The target is acylphosphatase from Fusobacterium: MKTYHYIVSGKVQGVGYRFCVGYKLKKLEMRGIIRNLDSGDVEIYLQGEEKKIKDCERYIKLGSPYGKVSNIKKEIVDIKEFSKFNIEY

The starting antibody Fv, numbered sequentially along each chain: VH: QVQLQESGPGLVKPSETLSLTCTVSGFSITKSGLHWVRQAPGKGLEWLGVIFWVEMPFYNTPFTSRLTISVDTSKNQFSLKLSSVTAADTAVYYCARATSAGLLHWGQGTLVTVSS VL: EIVLTQSPDFQSVTPKEKVTITCRASQSVRKNLHWYQQKPDQSPKLLIKHATTLESGIPSRFSGSGSGTDFTLTINSLEAEDAATYYCQQRINYPLTFGQGTKLEIK

A model of the two together, with the target as the first chain:
């Protein structure tokens, strides 16, 4: 299963990032998970319609009103399908 | 200079809807996260919820079925509606704006009493 | 939900004393822990952001320390105007949560 994997760096924890981005990704009917990493980064696994990926990536880069994305590492991985988009704590 | 000011009725009857408005100035309401916090008399602070970018609300768990936060950009206002109130909802209600750190800008607070 | 537990709930203090207030989080909040001061009949005021950084305009007698789950607010040489209730708050996870508060009174 083709899955987009993102590691997002910057001021992205404690600023509402996961909730703002997760809201947009759910609204686009995507599947996957978003979570905080111990490094201070945010991790995203994203599955869904290929045509929506550019819009998803715009939101991933935009983040939240009080955050600042400084870097995004992207790769494609093969993992099992998610049934919905989950915001993990 | 950033300012927030709560307004609304000070008395609400049980089972009715509590409605409050926060009027803001000195920042872009459409590019902000806007919070409501309350404090029952003699008690601590309780976070109620936030709305981001006019359209993304997140509510504290006990309030998900009763709370609505909305924005009126034409009036530079955001609002709280809390339905089906009881005496437990008697509190001072604050509107607040976060920065990248904490809740830096607060309104003065307005006391709402729920009583017959 | 992240629970923040403050200690003590209440403390009666003498001016010029050093005062220490603690906040323990039920899980790591890293440095996303903020401190507020609330005087009677006033709105809360942000004192310390990101556990250790004073907000602009806050007197240097206030300081914060900690990371992860254990945090401390310190007032070096307490002044009478510092009589207030102090709250910690985490902002790493929603819902945002506050500690139950620590009330300081002057003897």
């Amino acid at each position: 299963m083709k899955t987009y994997h993102y590691i997002v760096s910057g001021k992205v924890q404690g600023v509402g990032y996961r909730f703002c981005v997760g809201y947009k990704l759910k609204k686009l009917e995507m599947r996957g998970i978003i979570r905080n990493l111990d490094s201070g980064d945010v991790e995203i696994y994203l599955q869904g319609e290929e045509k929506k990926i550019k819009d998803c990536e715009r939101y991933i880069k935009l983040g939240s009103p009080y955050g600042k994305v400084s870097n995004i590492k992207k790769e494609i991985v093969d993992i099992k399908e998610f049934s919905k988009f989950n915001i993990e704590y | 200079q950033v300012q927030l000011q709560e307004s609304g009725p000070g008395l609400v009857k049980p089972s009715e809807t509590l409605s409050l408005t926060c009027t803001v100035s000195g920042f872009s309401i459409t590019k902000s996260g806007l919070h409501w916090v309350r404090q029952a008399p003699g008690k601590g602070l309780e976070w109620l919820g936030v709305i981001f970018w006019v359209e993304m609300p997140f509510y504290n768990t006990p309030f998900t079925s009763r709370l609505t936060i909305s924005v009126d950009t034409s009036k530079n206002q955001f609002s709280l509606k809390l339905s089906s109130v009881t005496a437990a909802d008697t509190a001072v209600y604050y509107c607040a704006r976060a920065t990248s750190a904490g809740l830096l800008h607060w309104g003065q607070g307005t006391l709402v009493t729920v009583s017959s | 939900e992240i629970v923040l537990t403050q200690s003590p709930d209440f403390q009666s203090v003498t001016p010029k004393e050093k005062v220490t207030i603690t906040c323990r989080a039920s899980q790591s909040v890293r440095k996303n822990l903020h401190w507020y001061q609330q005087k009677p009949d006033q709105s809360p005021k942000l004192l310390i952001k990101h556990a250790t950084t004073l907000e602009s305009g806050i007197p240097s007698r206030f300081s914060g320390s900690g990371s992860g789950t254990d945090f401390t607010l310190t007032i070096n040489s307490l002044e009478a105007e510092d009589a207030a209730t102090y709250y910690c708050q985490q902002r790493i996870n929603y819902p945002l949560t506050f500690g139950q508060g620590t009330k300081l009174e002057i003897k």

All structures and outcomes here are computed rather than measured, and may not reflect real binding.

Are VH A98->W and VL R30->T expected to reduce binding compared with the starting design, our initial reference?

Prediction: Yes, sharply. In the reference, VH A98 in CDR-H3 lies against target Y66 and hydrogen-bonds to it through its backbone, while VL R30 in CDR-L1 bonds to the backbone of target D38. The variant has no reliable pose, so its contacts are unknown; tryptophan may crowd a space that suits alanine.

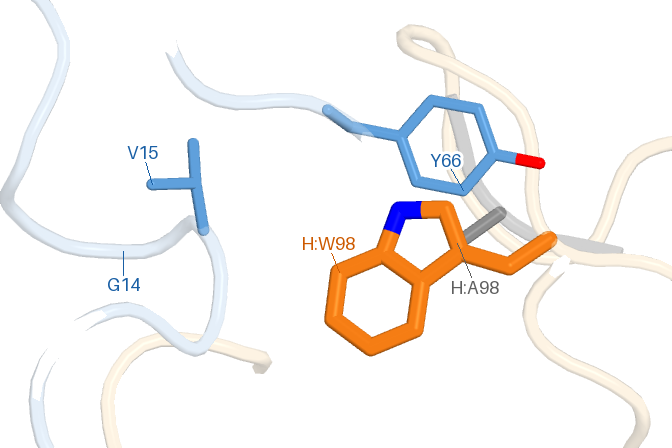
VH A98->W, with the old side chain gray, the new one orange, and target G14, V15 and Y66 blue. Here and below, any dashes link polar atoms that lie close in one sampled model; the text follows the consensus of the predictions, so the two can differ.

Do VH E55->L and VH A98->Q leave predicted binding better or worse than the reference?

Prediction: Far worse. VH E55 in CDR-H2 forms a salt bridge with target K24, which leucine cannot make, and glutamine needs more room than alanine beside target Y66. Either could matter, but the variant cannot be placed with confidence.

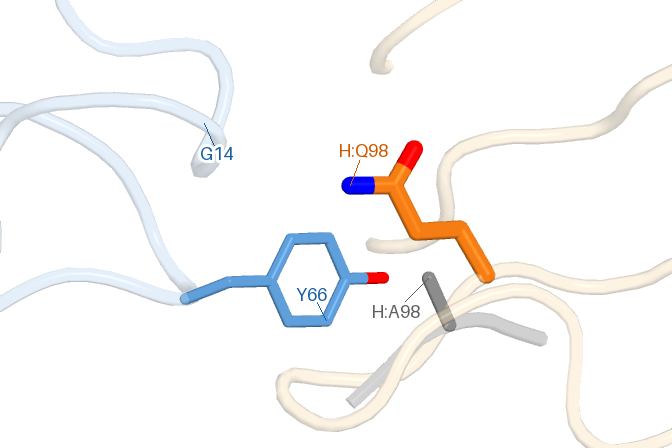
VH A98->Q beside target G14 and Y66.

True or false: the variant with VH F58->I and VL Y94->M is predicted to outperform the reference.

Prediction: False, it falls far short. VH F58 rests on target F19, and VL Y94 in CDR-L3 meets target G16 and F19. The new arrangement is uncertain, but removing both rings plausibly strips that phenylalanine of its aromatic partners.

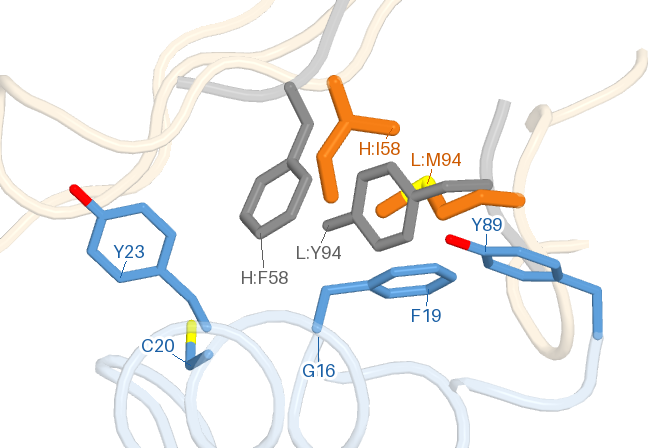
VH F58->I and VL Y94->M near target G16, F19 and Y23.

True or false: VH G33->N with VH F52->L makes a weaker predicted binder.

Prediction: True, much weaker. The backbone of VH G33 in CDR-H1 hydrogen-bonds to target Y66, and VH F52 covers target C20 and P65. Adding a side chain at the glycine might disturb that bond, though without a dependable pose neither mutation can be singled out.

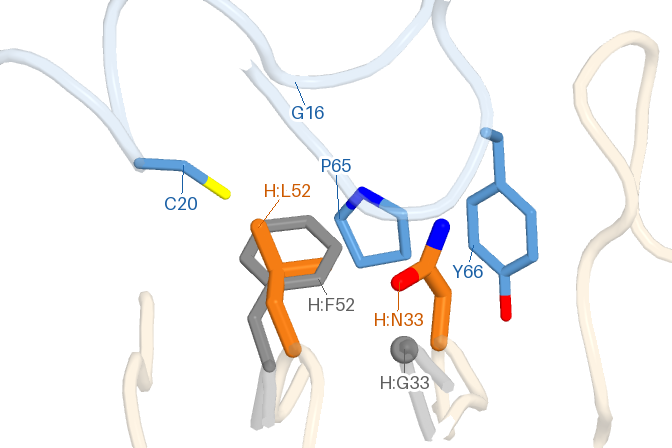
VH G33->N and VH F52->L, overlaid on the reference pose, with target C20, P65 and Y66.

Do VL N93->Y and VL Y94->V compromise modelled binding relative to the reference?

Prediction: Yes, severely. VL N93 hydrogen-bonds to target R18 and sits against target Y89. The variant's contacts are unresolved; tyrosine may be too long to replace the small amide, and valine too short to reach target F19.

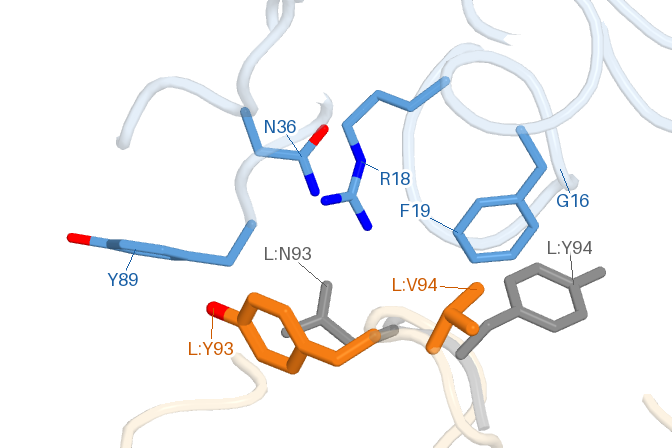
VL N93->Y and VL Y94->V with target R18, F19 and Y89.

Is VL N32->R with VL Y94->V worth making?

Prediction: Probably not; binding is expected to fall steeply. VL N32 only brushes target Q13 and G14, and arginine brings bulk and charge there. Valine again removes the ring beside target F19, a possible shared cause with the previous variant, although no trustworthy pose emerges.

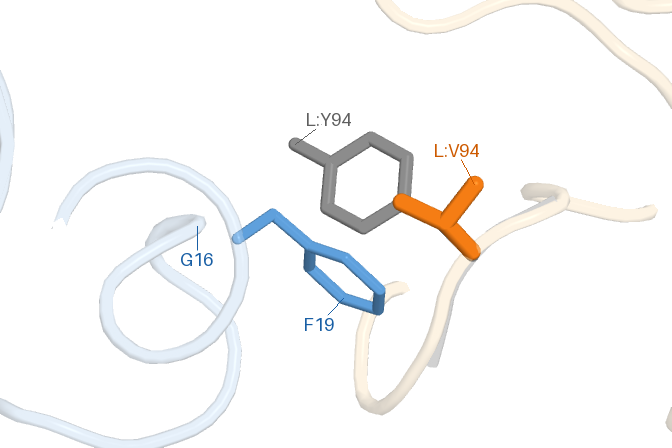
VL Y94->V, overlaid on the reference pose, near target G16 and F19.

Do VH S100->N and VL I92->L reduce predicted binding?

Prediction: Yes, they reduce it. VH S100 contacts target K11 and Y66, while the backbone of VL I92 bonds to target R18. Both mutations are chemically mild, and leucine could keep that bond. With the variant's placement uncertain, the contacts do not explain the loss.

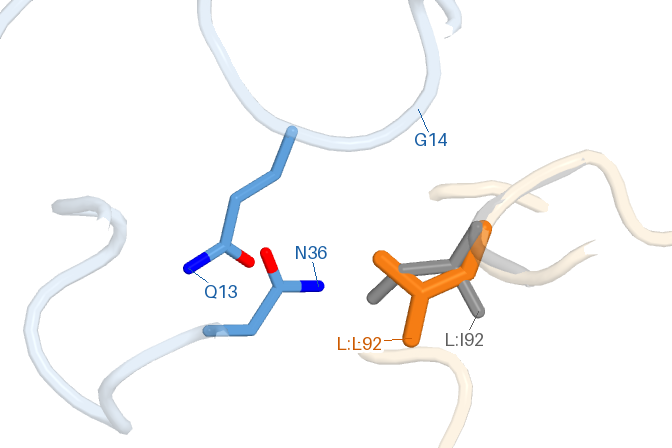
VL I92->L with target Q13, G14 and N36.

Is the variant with VH F58->R and VH T99->R expected to bind better or worse than the reference?

Prediction: Much worse. The VH F58 ring against target F19 disappears, and VH T99, which grazes target Y66, becomes long and charged. No convincing pose is found. Added positive charge may sit poorly near target R18 and K24.

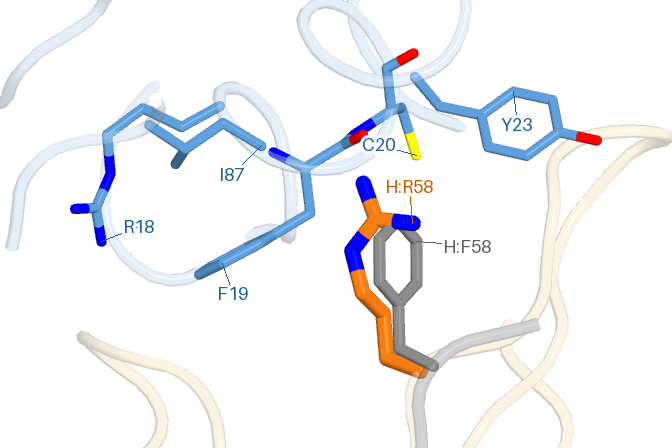
VH F58->R, overlaid on the reference pose, with target R18, F19 and Y23.

True or false: VH G33->S with VL Y94->R beats the reference in computed binding.

Prediction: False, it underperforms. Serine adds a side chain where the VH backbone meets target Y66, and arginine replaces the ring against target G16 and F19. The new contacts are unclear, but a flexible, charged chain is probably a poor substitute on that nonpolar patch.

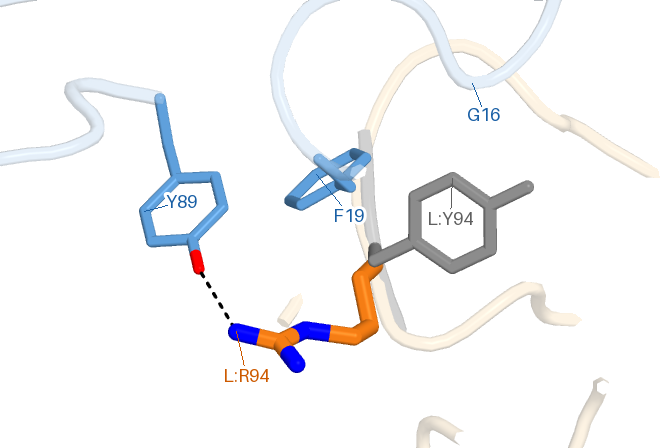
VL Y94->R near target G16, F19 and Y89.

True or false: VH A98->Y and VL N93->V weaken predicted binding.

Prediction: True, by a wide margin. Valine lacks the amide that VL N93 offers target R18, and tyrosine is another large replacement for the alanine beside target Y66. Crowding would fit the tryptophan and glutamine results too, but each involves a partner mutation and an unreliable pose.

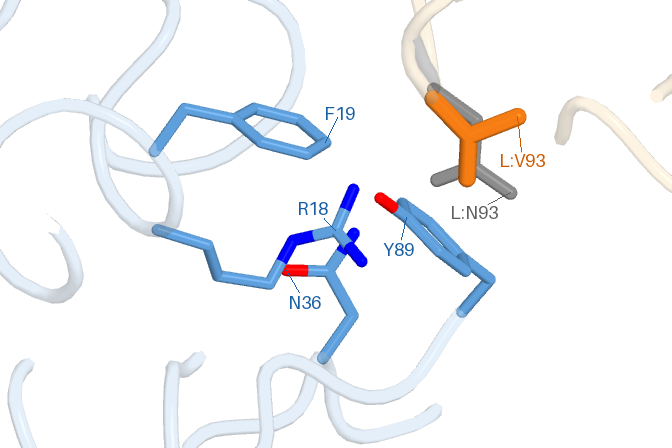
VL N93->V, overlaid on the reference pose, with target R18, F19 and Y89.

Are VL I92->K and VL N93->Q expected to compromise binding?

Prediction: Yes, greatly. Both original residues hydrogen-bond to target R18, VL I92 through its backbone. Lysine may repel that arginine, and the longer glutamine may misplace its amide, though the modelled complex is too uncertain to tell.

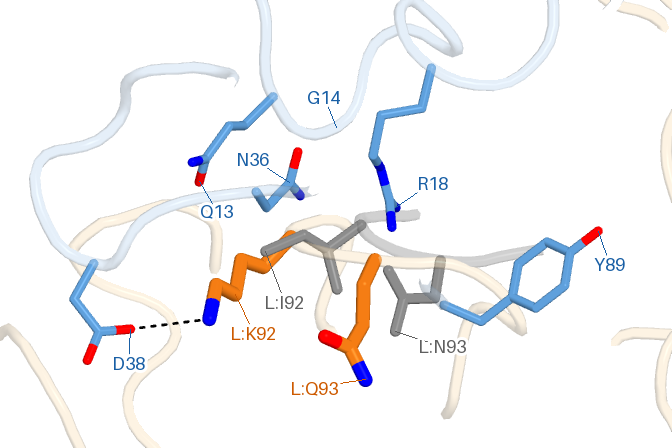
VL I92->K and VL N93->Q with target Q13, R18 and Y89.

Consider VH W53->Y with VH P57->T: is the pair worth making?

Prediction: Probably, yes; a large gain in binding is expected. In CDR-H2, VH Y53 keeps the tryptophan's contacts with target L62, S64 and P65 but gives up target C20 and G63. VH T57 lightly touches target Y23, whereas proline has no steady contact. VH E55 and F58 now also press against target Y23, VL I92 gains target Q13, and VL Y94 loses target G16. The smaller ring or the removal of proline may let the loop settle against the target helix. Both mutations carry forward in the new reference.

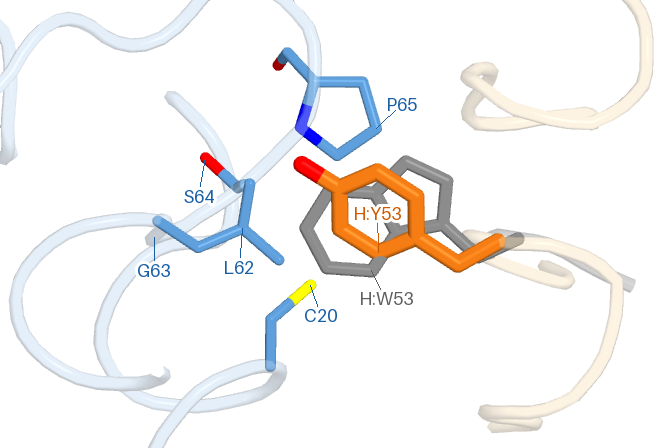
VH W53->Y with target C20, L62, G63, S64 and P65.

Do VH F58->L and VH R97->M reduce modelled binding?

Prediction: Yes, it drops. VH L58 still meets target F19 but no longer reaches target Y23. VH R97 hydrogen-bonds to target Y66 and lies against it, whereas methionine only skims it. New contacts from VH F52 to target F19 and Y66, and from VH M56 to target F19, apparently fail to compensate.

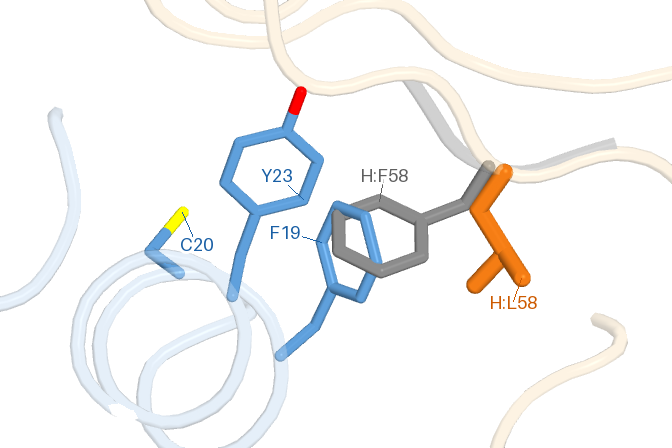
VH F58->L beside target F19, C20 and Y23.

Do VH E55->Y and VL Y94->R leave predicted binding better or worse than the reference?

Prediction: Far worse. In this reference, VH E55 contacts target Y23 and forms salt bridges with target K24 and K27, while VL Y94 rests on target F19. The variant lacks a credible pose; losing the negative charge, the VL ring or both could be responsible.

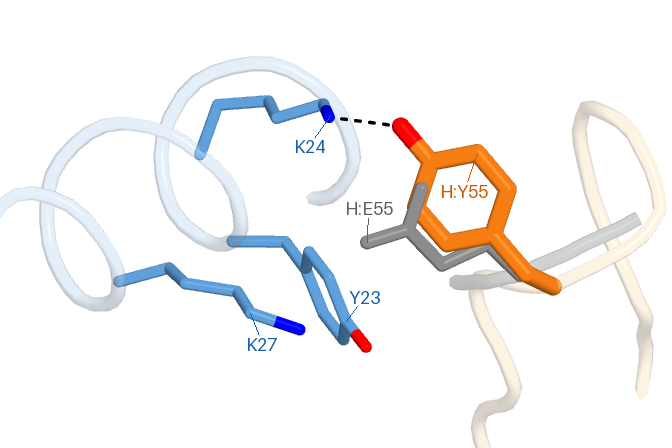
VH E55->Y with target Y23, K24 and K27.

True or false: the variant with VH F52->E and VL N32->F is expected to outperform the reference.

Prediction: True, by a large margin. VL F32 lies firmly against target Q13 and G14, which asparagine hardly reaches, suggesting that the broad ring fills spare room. VH E52 keeps the contacts with target C20 and P65, so these need no aromatic ring, though they reveal no benefit from the charge. VL N93 gains target F19, and VL I92 loses target Q13. Neither mutation is tested alone, and both enter the new reference.

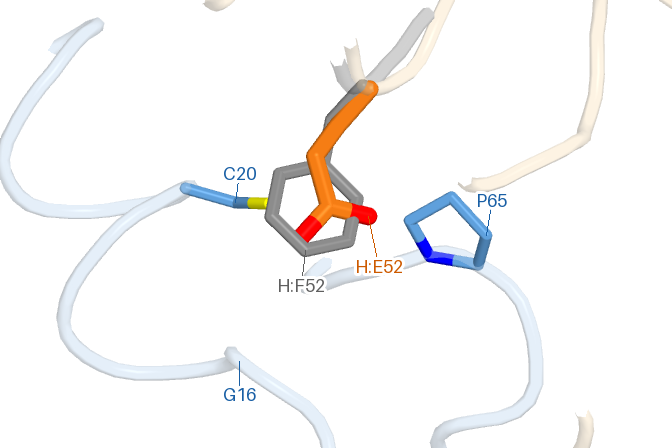
VH F52->E near target G16, C20 and P65.

True or false: VH E55->W with VH S100->W makes a weaker predicted binder.

Prediction: True, much weaker. VH W55 stays against target Y23 but loses the backbone hydrogen bond to it and the salt bridges with target K24 and K27. VH W100 leaves target Y66 for target K11 and V15. VL R30 gains a bond to the backbone of target L37 and a salt bridge with target D38, seemingly too little to offset the losses.

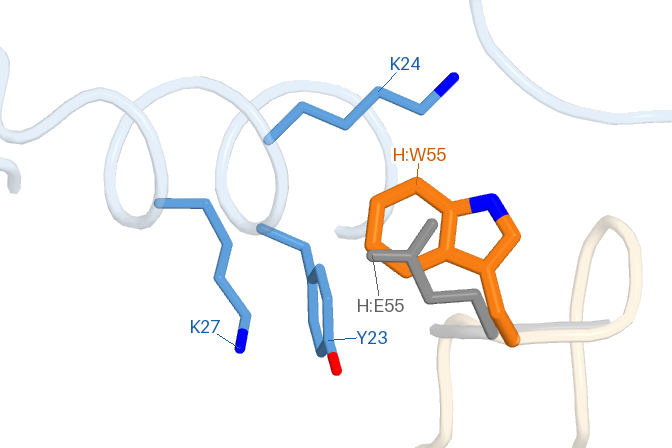
VH E55->W with target Y23, K24 and K27.

Do VH T57->G and VL Q27->D compromise predicted binding?

Prediction: No, it roughly matches the reference, which is kept. VH G57 grazes target Y23 as threonine does, and VL D27 loses only a faint contact with target Y89. Neither original side chain appears to contribute much.

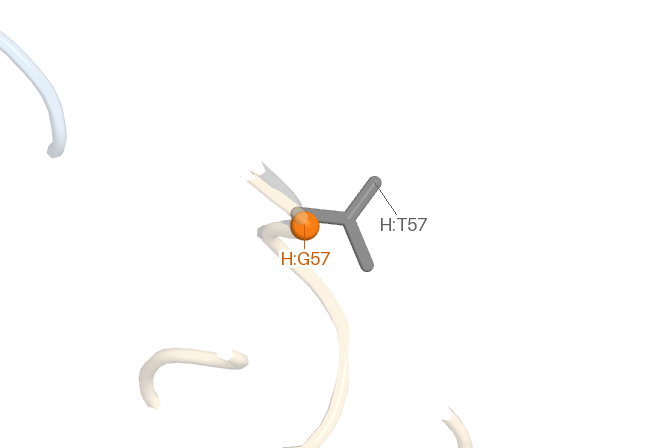
Close-up of VH T57->G.

The best design overall, predicted to bind far better than the start, carries VH F52->E, VH W53->Y, VH P57->T and VL N32->F: VH: QVQLQESGPGLVKPSETLSLTCTVSGFSITKSGLHWVRQAPGKGLEWLGVIEYVEMTFYNTPFTSRLTISVDTSKNQFSLKLSSVTAADTAVYYCARATSAGLLHWGQGTLVTVSS VL: EIVLTQSPDFQSVTPKEKVTITCRASQSVRKFLHWYQQKPDQSPKLLIKHATTLESGIPSRFSGSGSGTDFTLTINSLEAEDAATYYCQQRINYPLTFGQGTKLEIK

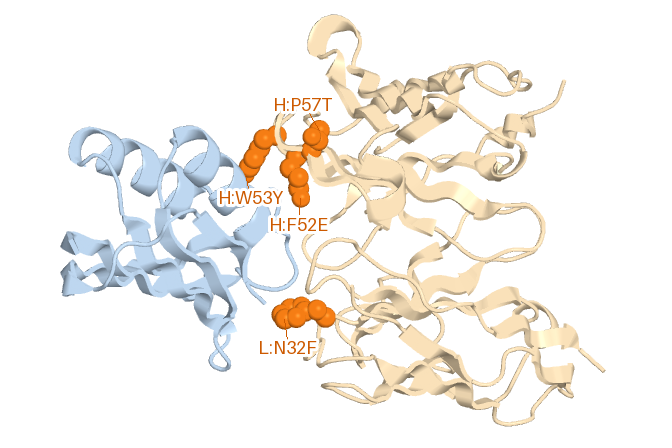
The final complex, with the target pale blue, the binder pale orange and the mutated side chains as orange spheres.

Along the target helix, the predictions favor an acidic VH E55 facing target K24 and K27, a nonpolar VH M56 against target C20 and Y23, and aromatic rings at VH 58 and VL 94 around target F19. On the target loops, they favor VH Y53 against target S64 and P65, VH E52 beside that proline, and VL F32 over target Q13 and G14. Hydrogen bonds complete the interface: VH S32 and R97 to target Y66, and VL N93 and the VL I92 backbone to target R18. VH 57 accepts threonine or glycine.

The predictions disfavor enlarging VH G33, A98 or S100 near target Y66, removing the VH E55 charge, replacing VL N93 or the rings around target F19, and adding positive charge to the interface. Because every variant pairs two mutations, these preferences for individual positions remain inferences.